User: The target is a CobE/GbiG C-terminal domain-containing protein from Acetobacter estunensis: MVRGEGDGRMIVAGIGCRPGISADNVVELVAQMQQQAGVSANVLAIPAFRQEEPGLAEAAERLSLPVRVLDLEILRSRQGECVSVSDAARKAHGLASVAEACALAGAGKGSILLAPREKGRDVTCALAKRLVRTGDES

The starting binder is a nanobody: QVQLVETGGGLVQAGGSLRLSCATSGFTSNIYSTGWYRQAPGKERELVASIIRETEILYADSVKGRFTISRDNAKNTISLEMNSLKPDDTAVYYCNIILRGGDGKQNWGQGTQVTVSS

This is the structural model for those sequences.
């Protein structure tokens, strides 16, 4: 059985942000990232420690993206694949980049960064792509 | 220090071809990704083509089938072969690399102008 067609085109926008983030800032940065990379995201991935932020929920609705919430332990498991380093994320959470970890974790094992972390106003974003796999467990 | 030098731009009629080249130097780390971006006047810079982790190649939808990105490790060059050029392809084209161990820094060239006349 051949699997992975839907999953093989998954693009995940991973988000890091300050508490109190406005949805406008998130939407603006994600749109910019998509334009610059020439792709559309399918999922907005956010860290569990920001899952209660109204600005993220509103941004996801405005972008028409489902939200994937990633636990800190899962994010830490992907930090060796990050290419950016944030002193704030390292100090607060032990992560090289919250945005890159969210994108990679949200896209699944074997994913790659399409666009490394970029900064907007109080928000960071990275894009990752899920690679096609035989035997997808979704 | 990382240096990227683009060459091969110029004026060409619609339907024509150009090959851009980017000479890379000044690093010993492995490349995570490399790409060509373009920026037309009054527009934001956009990705044209990239190679990620040596094997994953992406193209913007607007150039798919017409442009080919390649990398020659022996010559430390990144090329963009552009065929069936359209006036909408007119832009400054920039070479970009991201290195492993470079803390996510994007390294950019100075750019080369491509102008496609009708």
């Amino acid at each position: 059985m051949v699997r992975g067609e839907g999953d093989g085109r998954m693009i995940v926008a991973g988000i890091g942000c300050r508490p109190g983030i406005s949805a406008d800032n998130v939407v603006e940065l994600v749109a910019q990232m998509q334009q610059q990379a020439g792709v559309s995201a399918n999922v907005l991935a956010i860290p569990a420690f920001r899952q209660e932020e109204p600005g993220l929920a509103e941004a996801a609705e405005r972008l028409s993206l489902p939200v994937r919430v990633l636990d800190l332990e899962i994010l830490r498991s992907r930090q060796g694949e990050c290419v950016s380093v944030s002193d704030a994320a390292r100090k607060a959470h032990g992560l090289a980049s919250v945005a890159e970890a969210c994108a990679l974790a949200g896209a699944g094992k074997g994913s790659i960064l399409l666009a490394p972390r970029e900064k907007g106003r109080d928000v960071t974003c990275a894009l990752a792509k899920r690679l096609v796999r035989t035997g997808d467990e979704s | 220090q990382v240096q990227l030098v683009e060459t091969g731009g110029g004026l060409v009629q619609a339907g024509g071809s150009l090959r851009l080249s980017c000479a890379t130097s000044g690093f010993t780390s492995n490349i995570y990704s490399t790409g060509w971006y373009r920026q037309a006047p009054g527009k934001e810079r956009e990705l044209v083509a990239s190679i990620i982790r040596e094997t994953e190649i992406l193209y913007a939808d607007s150039v798919k089938g017409r442009f080919t990105i390649s990398r020659d490790n022996a010559k430390n060059t990144i090329s963009l072969e552009m065929n069936s050029l359209k006036p909408d392809d007119t832009a400054v084209y920039y070479c970009n690399i991201i290195l492993r161990g470079g803390d996510g820094k994007q390294n950019w060239g100075q750019g080369t102008q491509v102008t496609v006349s009708s």

Where do they meet?

Reply: The binder's CDR1 loop sets Tyr32 against target Val83 and Leu113. CDR2 covers target Ile112, Lys129 and Leu131, while CDR3 touches target Pro116 and hydrogen-bonds to the backbone of Val83, in a target loop. Numbering is sequential along each chain, with no antibody scheme. All structures and outcomes here are computed, not measured.

User: The first candidate is Ile52Leu + Gly104Asp. Ile52 in CDR2 touches target Ile112, and Gly104 in CDR3 shares a backbone hydrogen bond with target Val83. What happens?

Reply: It is a poorer predicted binder, so the start remains the running best. No reliable placement emerges to show which edit is responsible.

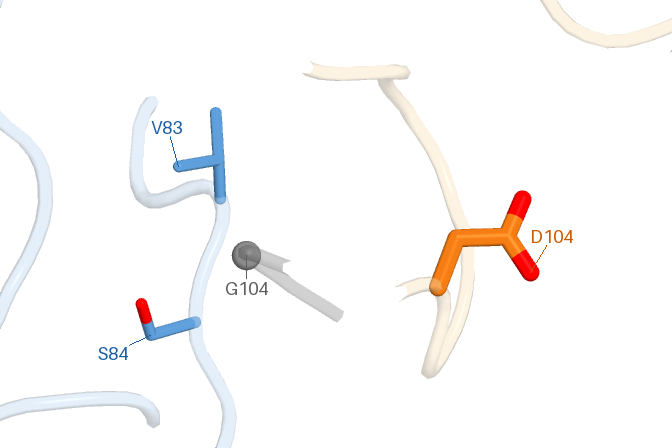
Gly104Asp near target Val83 and Ser84, with the old side chain gray, the new one orange and target residues blue. Dashes in these pictures mark polar contacts in a single prediction; the text counts only contacts that most of the models share.

User: What about Gly104Ala alone, at that same contact with target Val83?

Reply: Predicted binding is improved, and the edit is kept. Ala104 rests against target Val83 and Ser84, the binder shifts, and its Gly101 replaces its Asp103 in bonding to the Val83 backbone. The added methyl probably supplies a small contact that glycine cannot.

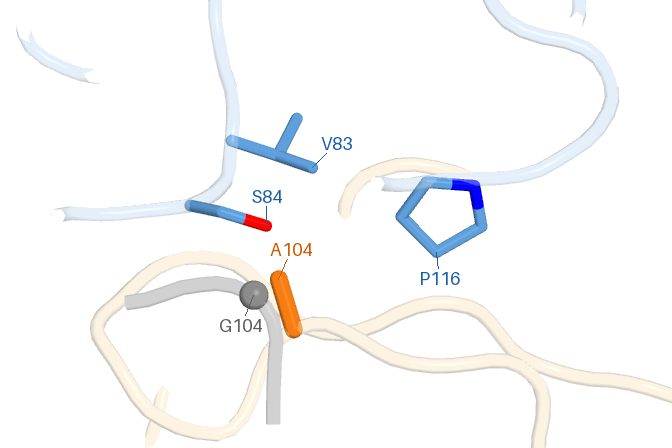
Gly104Ala with target Val83, Ser84 and Pro116.

User: And Tyr32Gly + Gly101Lys? Tyr32 touches target Val83 and Leu113 and hydrogen-bonds to the latter's backbone, while Gly101 holds the new backbone bond.

Reply: Predicted affinity is far lower than for the running best, with no dependable pose. Losing the ring could empty a hydrophobic contact, and lysine could disturb the backbone pairing.

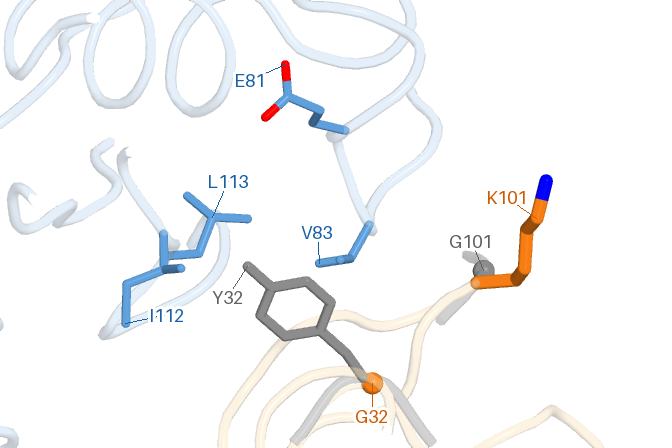
Tyr32Gly + Gly101Lys with target Val83, Ile112 and Leu113.

User: How does Tyr32Asn + Lys105Asn fare? Besides that tyrosine, it replaces a CDR3 lysine that grazes target Pro116.

Reply: It is predicted to bind far worse and is dropped. Its placement is uncertain, but asparagine is probably too small and polar to stand in for the ring. The lysine edit may also contribute.

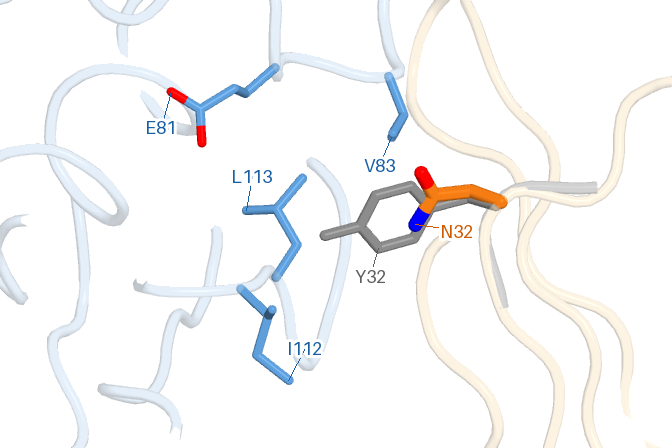
Tyr32Asn with target Val83, Ile112 and Leu113.

User: Consider Leu58Phe + Gly102Tyr. Leu58 in CDR2 only brushes target Lys129, as Gly102 in CDR3 does target Val85.

Reply: This is a better predicted binder and becomes the running best. Phe58 meets target Leu131, and Tyr102 lies against target Val85. The binder shifts, bringing framework Tyr37 to target Leu114 and framework Glu44 to target Val39 and Ser40. Either ring may help by covering more hydrophobic surface.

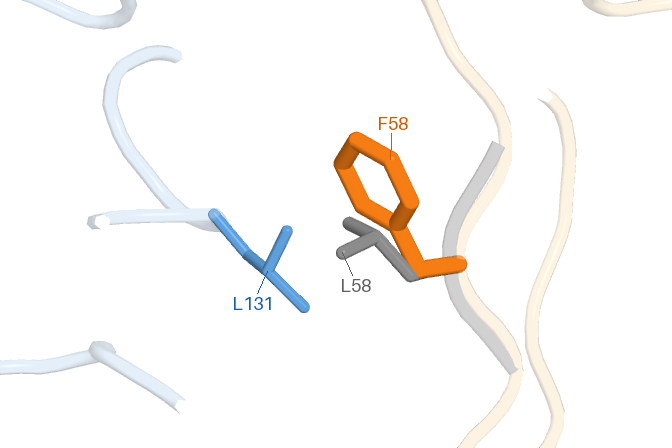
Leu58Phe with target Leu131.

User: What about Ile98Trp + Gln106Met in CDR3? Ile98 touches target Leu114 and Pro116. Gln106 touches target Gln36, Ala37 and Ala115, and hydrogen-bonds to the Ala37 backbone.

Reply: Predicted binding is greatly reduced, so neither is kept. Trp98 additionally reaches target Val83 and Ala115, but Met106 retains only target Gln36, and a shift undoes the recent framework contacts. Tryptophan's bulk, the lost hydrogen bond or both could be responsible.

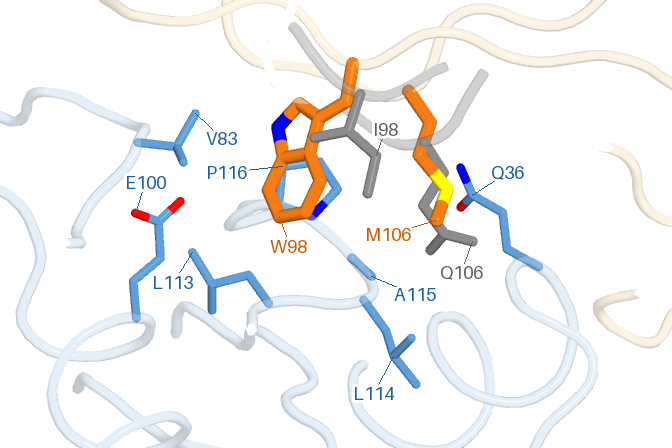
Ile98Trp + Gln106Met with target Gln36, Val83, Leu114, Ala115 and Pro116.

User: And Ile98Tyr alone, from those same contacts with target Leu114 and Pro116?

Reply: Predicted affinity is higher, making this the running best. Tyr98 touches target Val83 and Pro116 and hydrogen-bonds to the backbone of target Arg117. The binder resettles, with its Tyr32 reaching target Pro116 and its Tyr37 and Glu44 moving to target Gln36 and Gln35. Tyrosine seems to suit a hydrophobic patch with a polar backbone group at its edge.

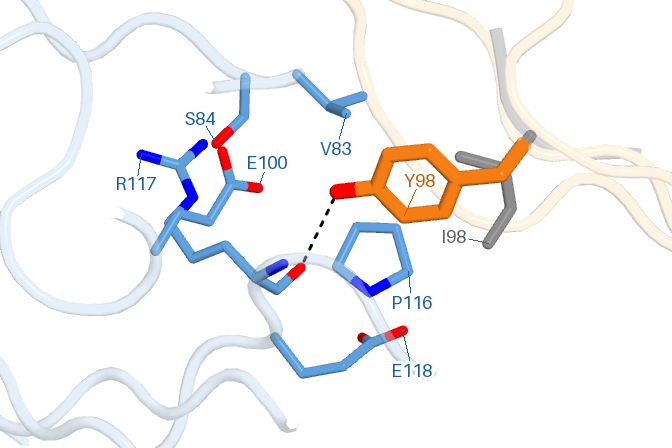
Ile98Tyr with target Val83, Pro116 and Arg117.

User: Binder Gln106 now hydrogen-bonds to target Glu118. What does Gln106Tyr do?

Reply: Predicted binding is essentially unchanged, and glutamine stays. The ring leans on target Glu118, perhaps making up for the lost hydrogen bond.

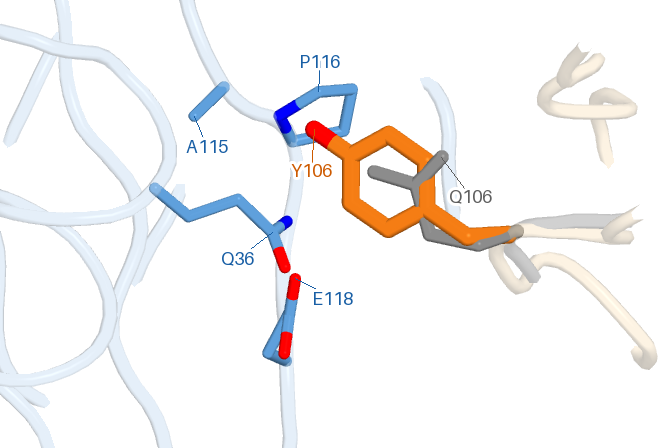
Gln106Tyr with target Gln36, Pro116 and Glu118.

User: What about Gly101Arg? This glycine's backbone now pairs with both Val83 and Val85 of the target.

Reply: The candidate is a far poorer predicted binder and is set aside. It cannot be placed reliably. Close backbone pairing may depend on glycine's small size or flexibility.

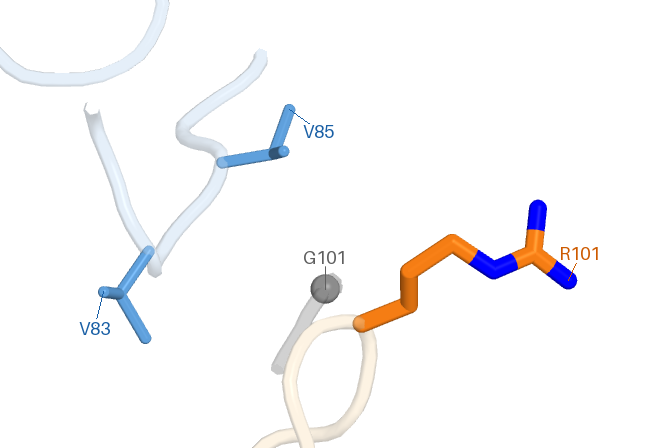
Gly101Arg with target Val83 and Val85.

User: Take Leu99Pro + Tyr102Ile in CDR3. Leu99 skims target Val83, while Tyr102 touches target Val85 and hydrogen-bonds to target Arg90.

Reply: It is predicted to bind better, and both edits carry forward. Pro99 still makes little contact, and Ile102 keeps target Val85. Binder Tyr98 gains target Ser84, and binder Asp103 adds a backbone bond to target Val85 and a salt bridge to target Arg117. Proline may stiffen the loop, or isoleucine may seat it more closely, but their effects cannot be separated.

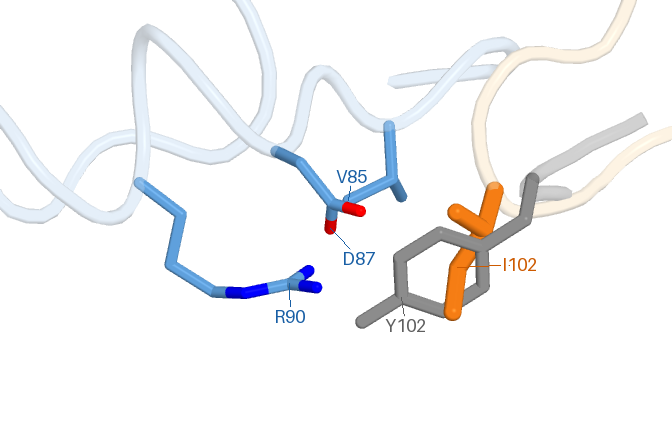
Tyr102Ile with target Val85, Asp87 and Arg90.

User: And Tyr32Arg + Tyr98Phe? Both tyrosines touch target Val83 and Pro116, and they bond to the target backbone at Leu113 and Arg117, respectively.

Reply: Predicted affinity is much lower, and both tyrosines stay. There is no trustworthy pose. A charge in the hydrophobic patch and the missing hydroxyl at binder position 98 are both plausible causes.

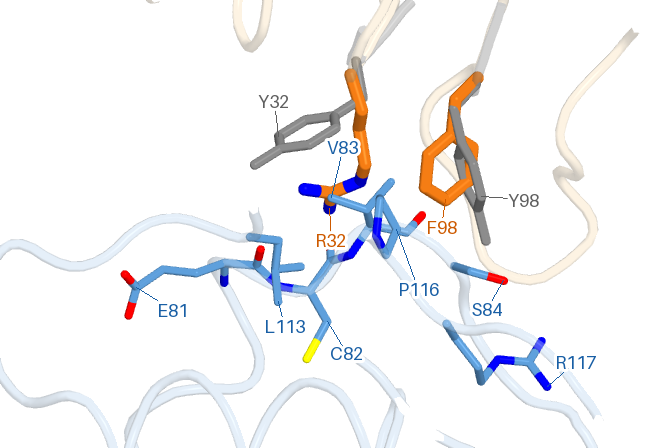
Tyr32Arg + Tyr98Phe with target Val83, Leu113, Pro116 and Arg117.

User: Arg100 in CDR3 makes only glancing contact with target Cys82 and Val83. How does Arg100Met fare?

Reply: It is predicted to bind much worse, has no settled placement and is dropped. Arginine's sparse contacts do not explain this.

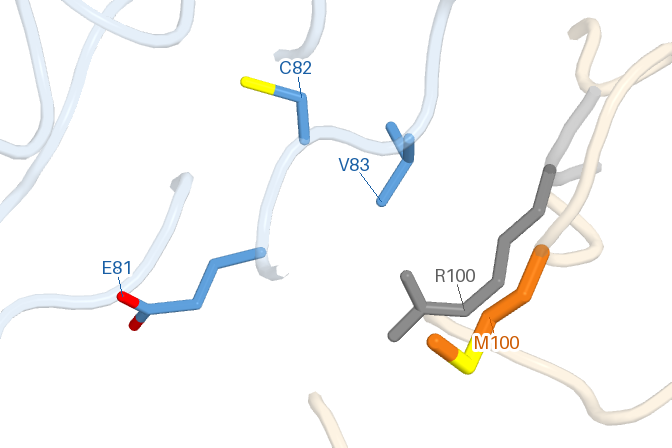
Arg100Met with target Glu81, Cys82 and Val83.

User: What about Ile102Leu, where isoleucine rests on target Val85?

Reply: Predicted binding is reduced, so isoleucine stays. Leucine still touches that valine, but the binder loses its Asp103 salt bridge, its Tyr98 contact with target Ser84 and its Glu56 contact with target Leu131. Isoleucine's branching close to the backbone may help shape the loop.

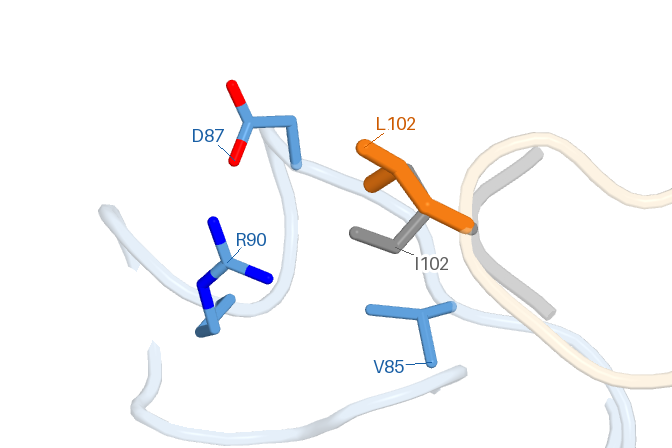
Ile102Leu with target Val85, Asp87 and Arg90.

User: Consider Tyr32Ile + Ala104His. Tyr32 sits among target Val83, Leu113 and Pro116, and Ala104 touches target Ser84 and bonds to it through its own backbone.

Reply: This is a much poorer predicted binder, and the running best stands. The pose is unresolved. Isoleucine cannot supply tyrosine's side-chain hydrogen bond, and histidine may crowd the target loop.

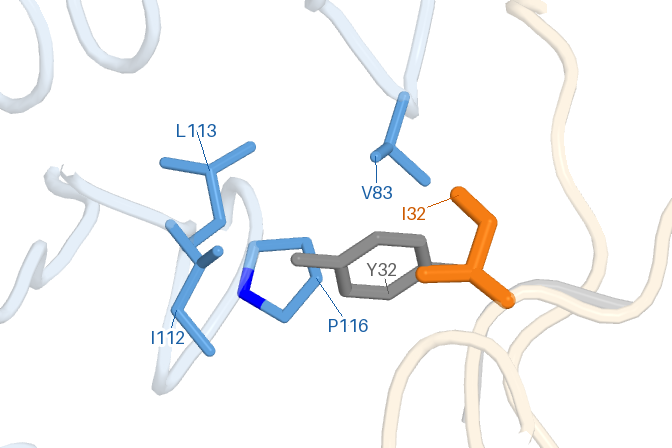
Tyr32Ile with target Val83, Leu113 and Pro116.

User: And Ile102Gly, at the contact with target Val85?

Reply: Predicted affinity is far lower, so it is not kept. Glycine hardly reaches that valine, and binder Gly101 and Tyr98 lose their bonds to the target backbone at Val85 and Arg117. The isoleucine side chain appears to support its neighbours' contacts too.

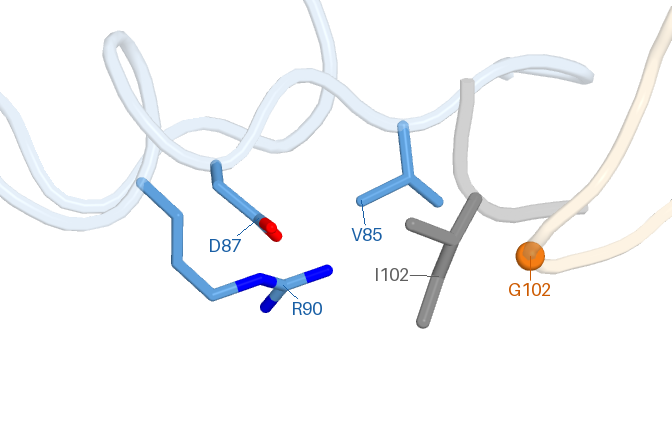
Ile102Gly with target Val85, Asp87 and Arg90.

User: What does Tyr98Trp + Ile102Asn do? Tyr98 touches target Val83, Ser84 and Pro116 and bonds to target Arg117, while Ile102 covers target Val85.

Reply: It is predicted to bind worse than the running best, which stays. Trp98 meets target Pro116 and Glu118 without the hydrogen bond, and Asn102 only grazes target Val85 and Asp87. Either edit could loosen the hold on the target loop.

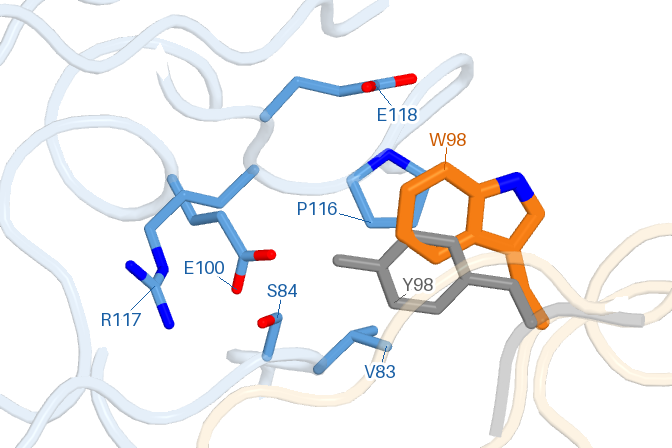
Tyr98Trp with target Val83, Pro116, Arg117 and Glu118.

User: How about Tyr98Leu + Ala104Gly, replacing that tyrosine and the alanine against target Ser84?

Reply: Predicted binding is sharply reduced, and neither carries forward. Leu98 keeps target Val83 and Pro116 but loses Ser84 and the Arg117 bond, while Gly104 merely brushes target Val83. Both positions give up target Ser84, which may contribute.

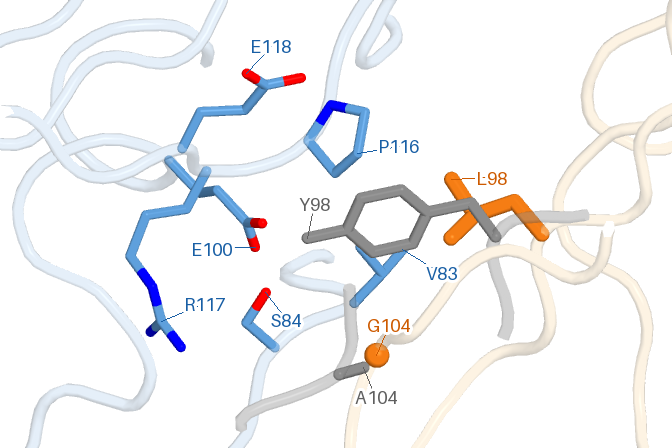
Tyr98Leu + Ala104Gly with target Val83, Ser84, Pro116 and Arg117.

User: And Tyr98Leu + Ile102Arg, changing the same tyrosine and the isoleucine on target Val85?

Reply: This candidate is predicted to bind far worse and is dropped. No reliable pose emerges. Leucine lacks the hydroxyl, and arginine is probably a poor partner for valine.

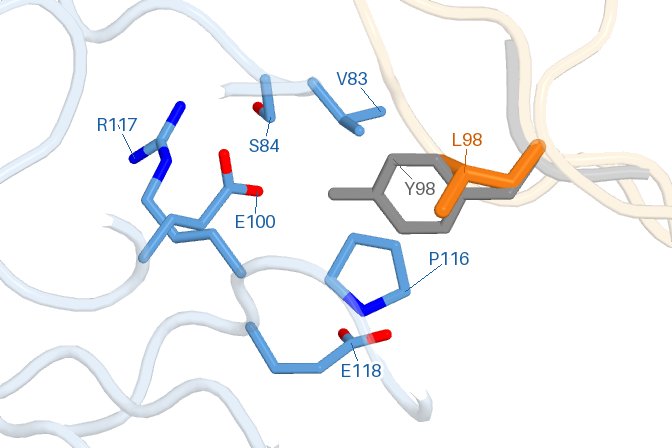
Tyr98Leu with target Val83, Pro116 and Arg117.

User: Which design is best overall?

Reply: The one carrying Leu58Phe + Ile98Tyr + Leu99Pro + Gly102Ile + Gly104Ala is a far better predicted binder than the start, with a confidently modelled interface. Its sequence is: QVQLVETGGGLVQAGGSLRLSCATSGFTSNIYSTGWYRQAPGKERELVASIIRETEIFYADSVKGRFTISRDNAKNTISLEMNSLKPDDTAVYYCNIYPRGIDAKQNWGQGTQVTVSS

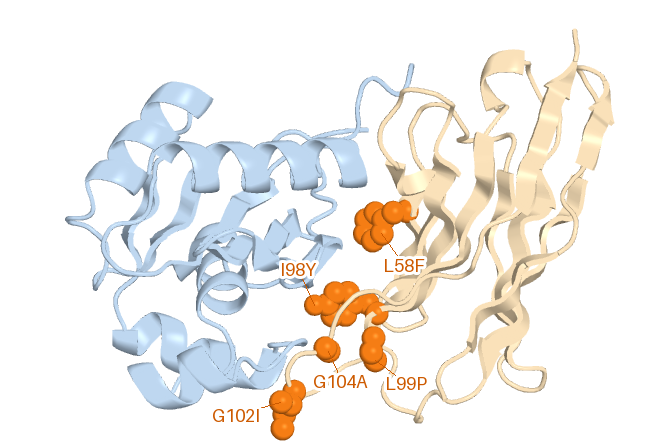
The whole final complex, with the target pale blue, the binder pale orange and side chains that differ from the start as orange spheres.

User: What does this target want from a binder?

Reply: The predictions favor tyrosines at binder positions 32 and 98, each covering target Val83 and Pro116 while hydrogen-bonding to the target backbone. The case for Tyr32 is less direct, since it is only ever replaced alongside another edit.

They also favor a CDR3 that pairs with the target loop from Val83 to Val85, with glycine at 101, branched hydrophobic isoleucine at 102 and small alanine at 104. Binder Asp103 adds a salt bridge to target Arg117, and Pro99 may steady CDR3. Alongside, binder Ile52 and Phe58 offer hydrophobic surface to target Ile112 and Leu114, and the framework meets the target helix from Gln35 to Ala37.

The predictions argue against a long charged side chain at binder position 101, stripping the side chain from 102, and combinations that remove either tyrosine. Even a conservative edit such as Ile102Leu, or one at a marginal contact such as Arg100Met, can lower predicted affinity.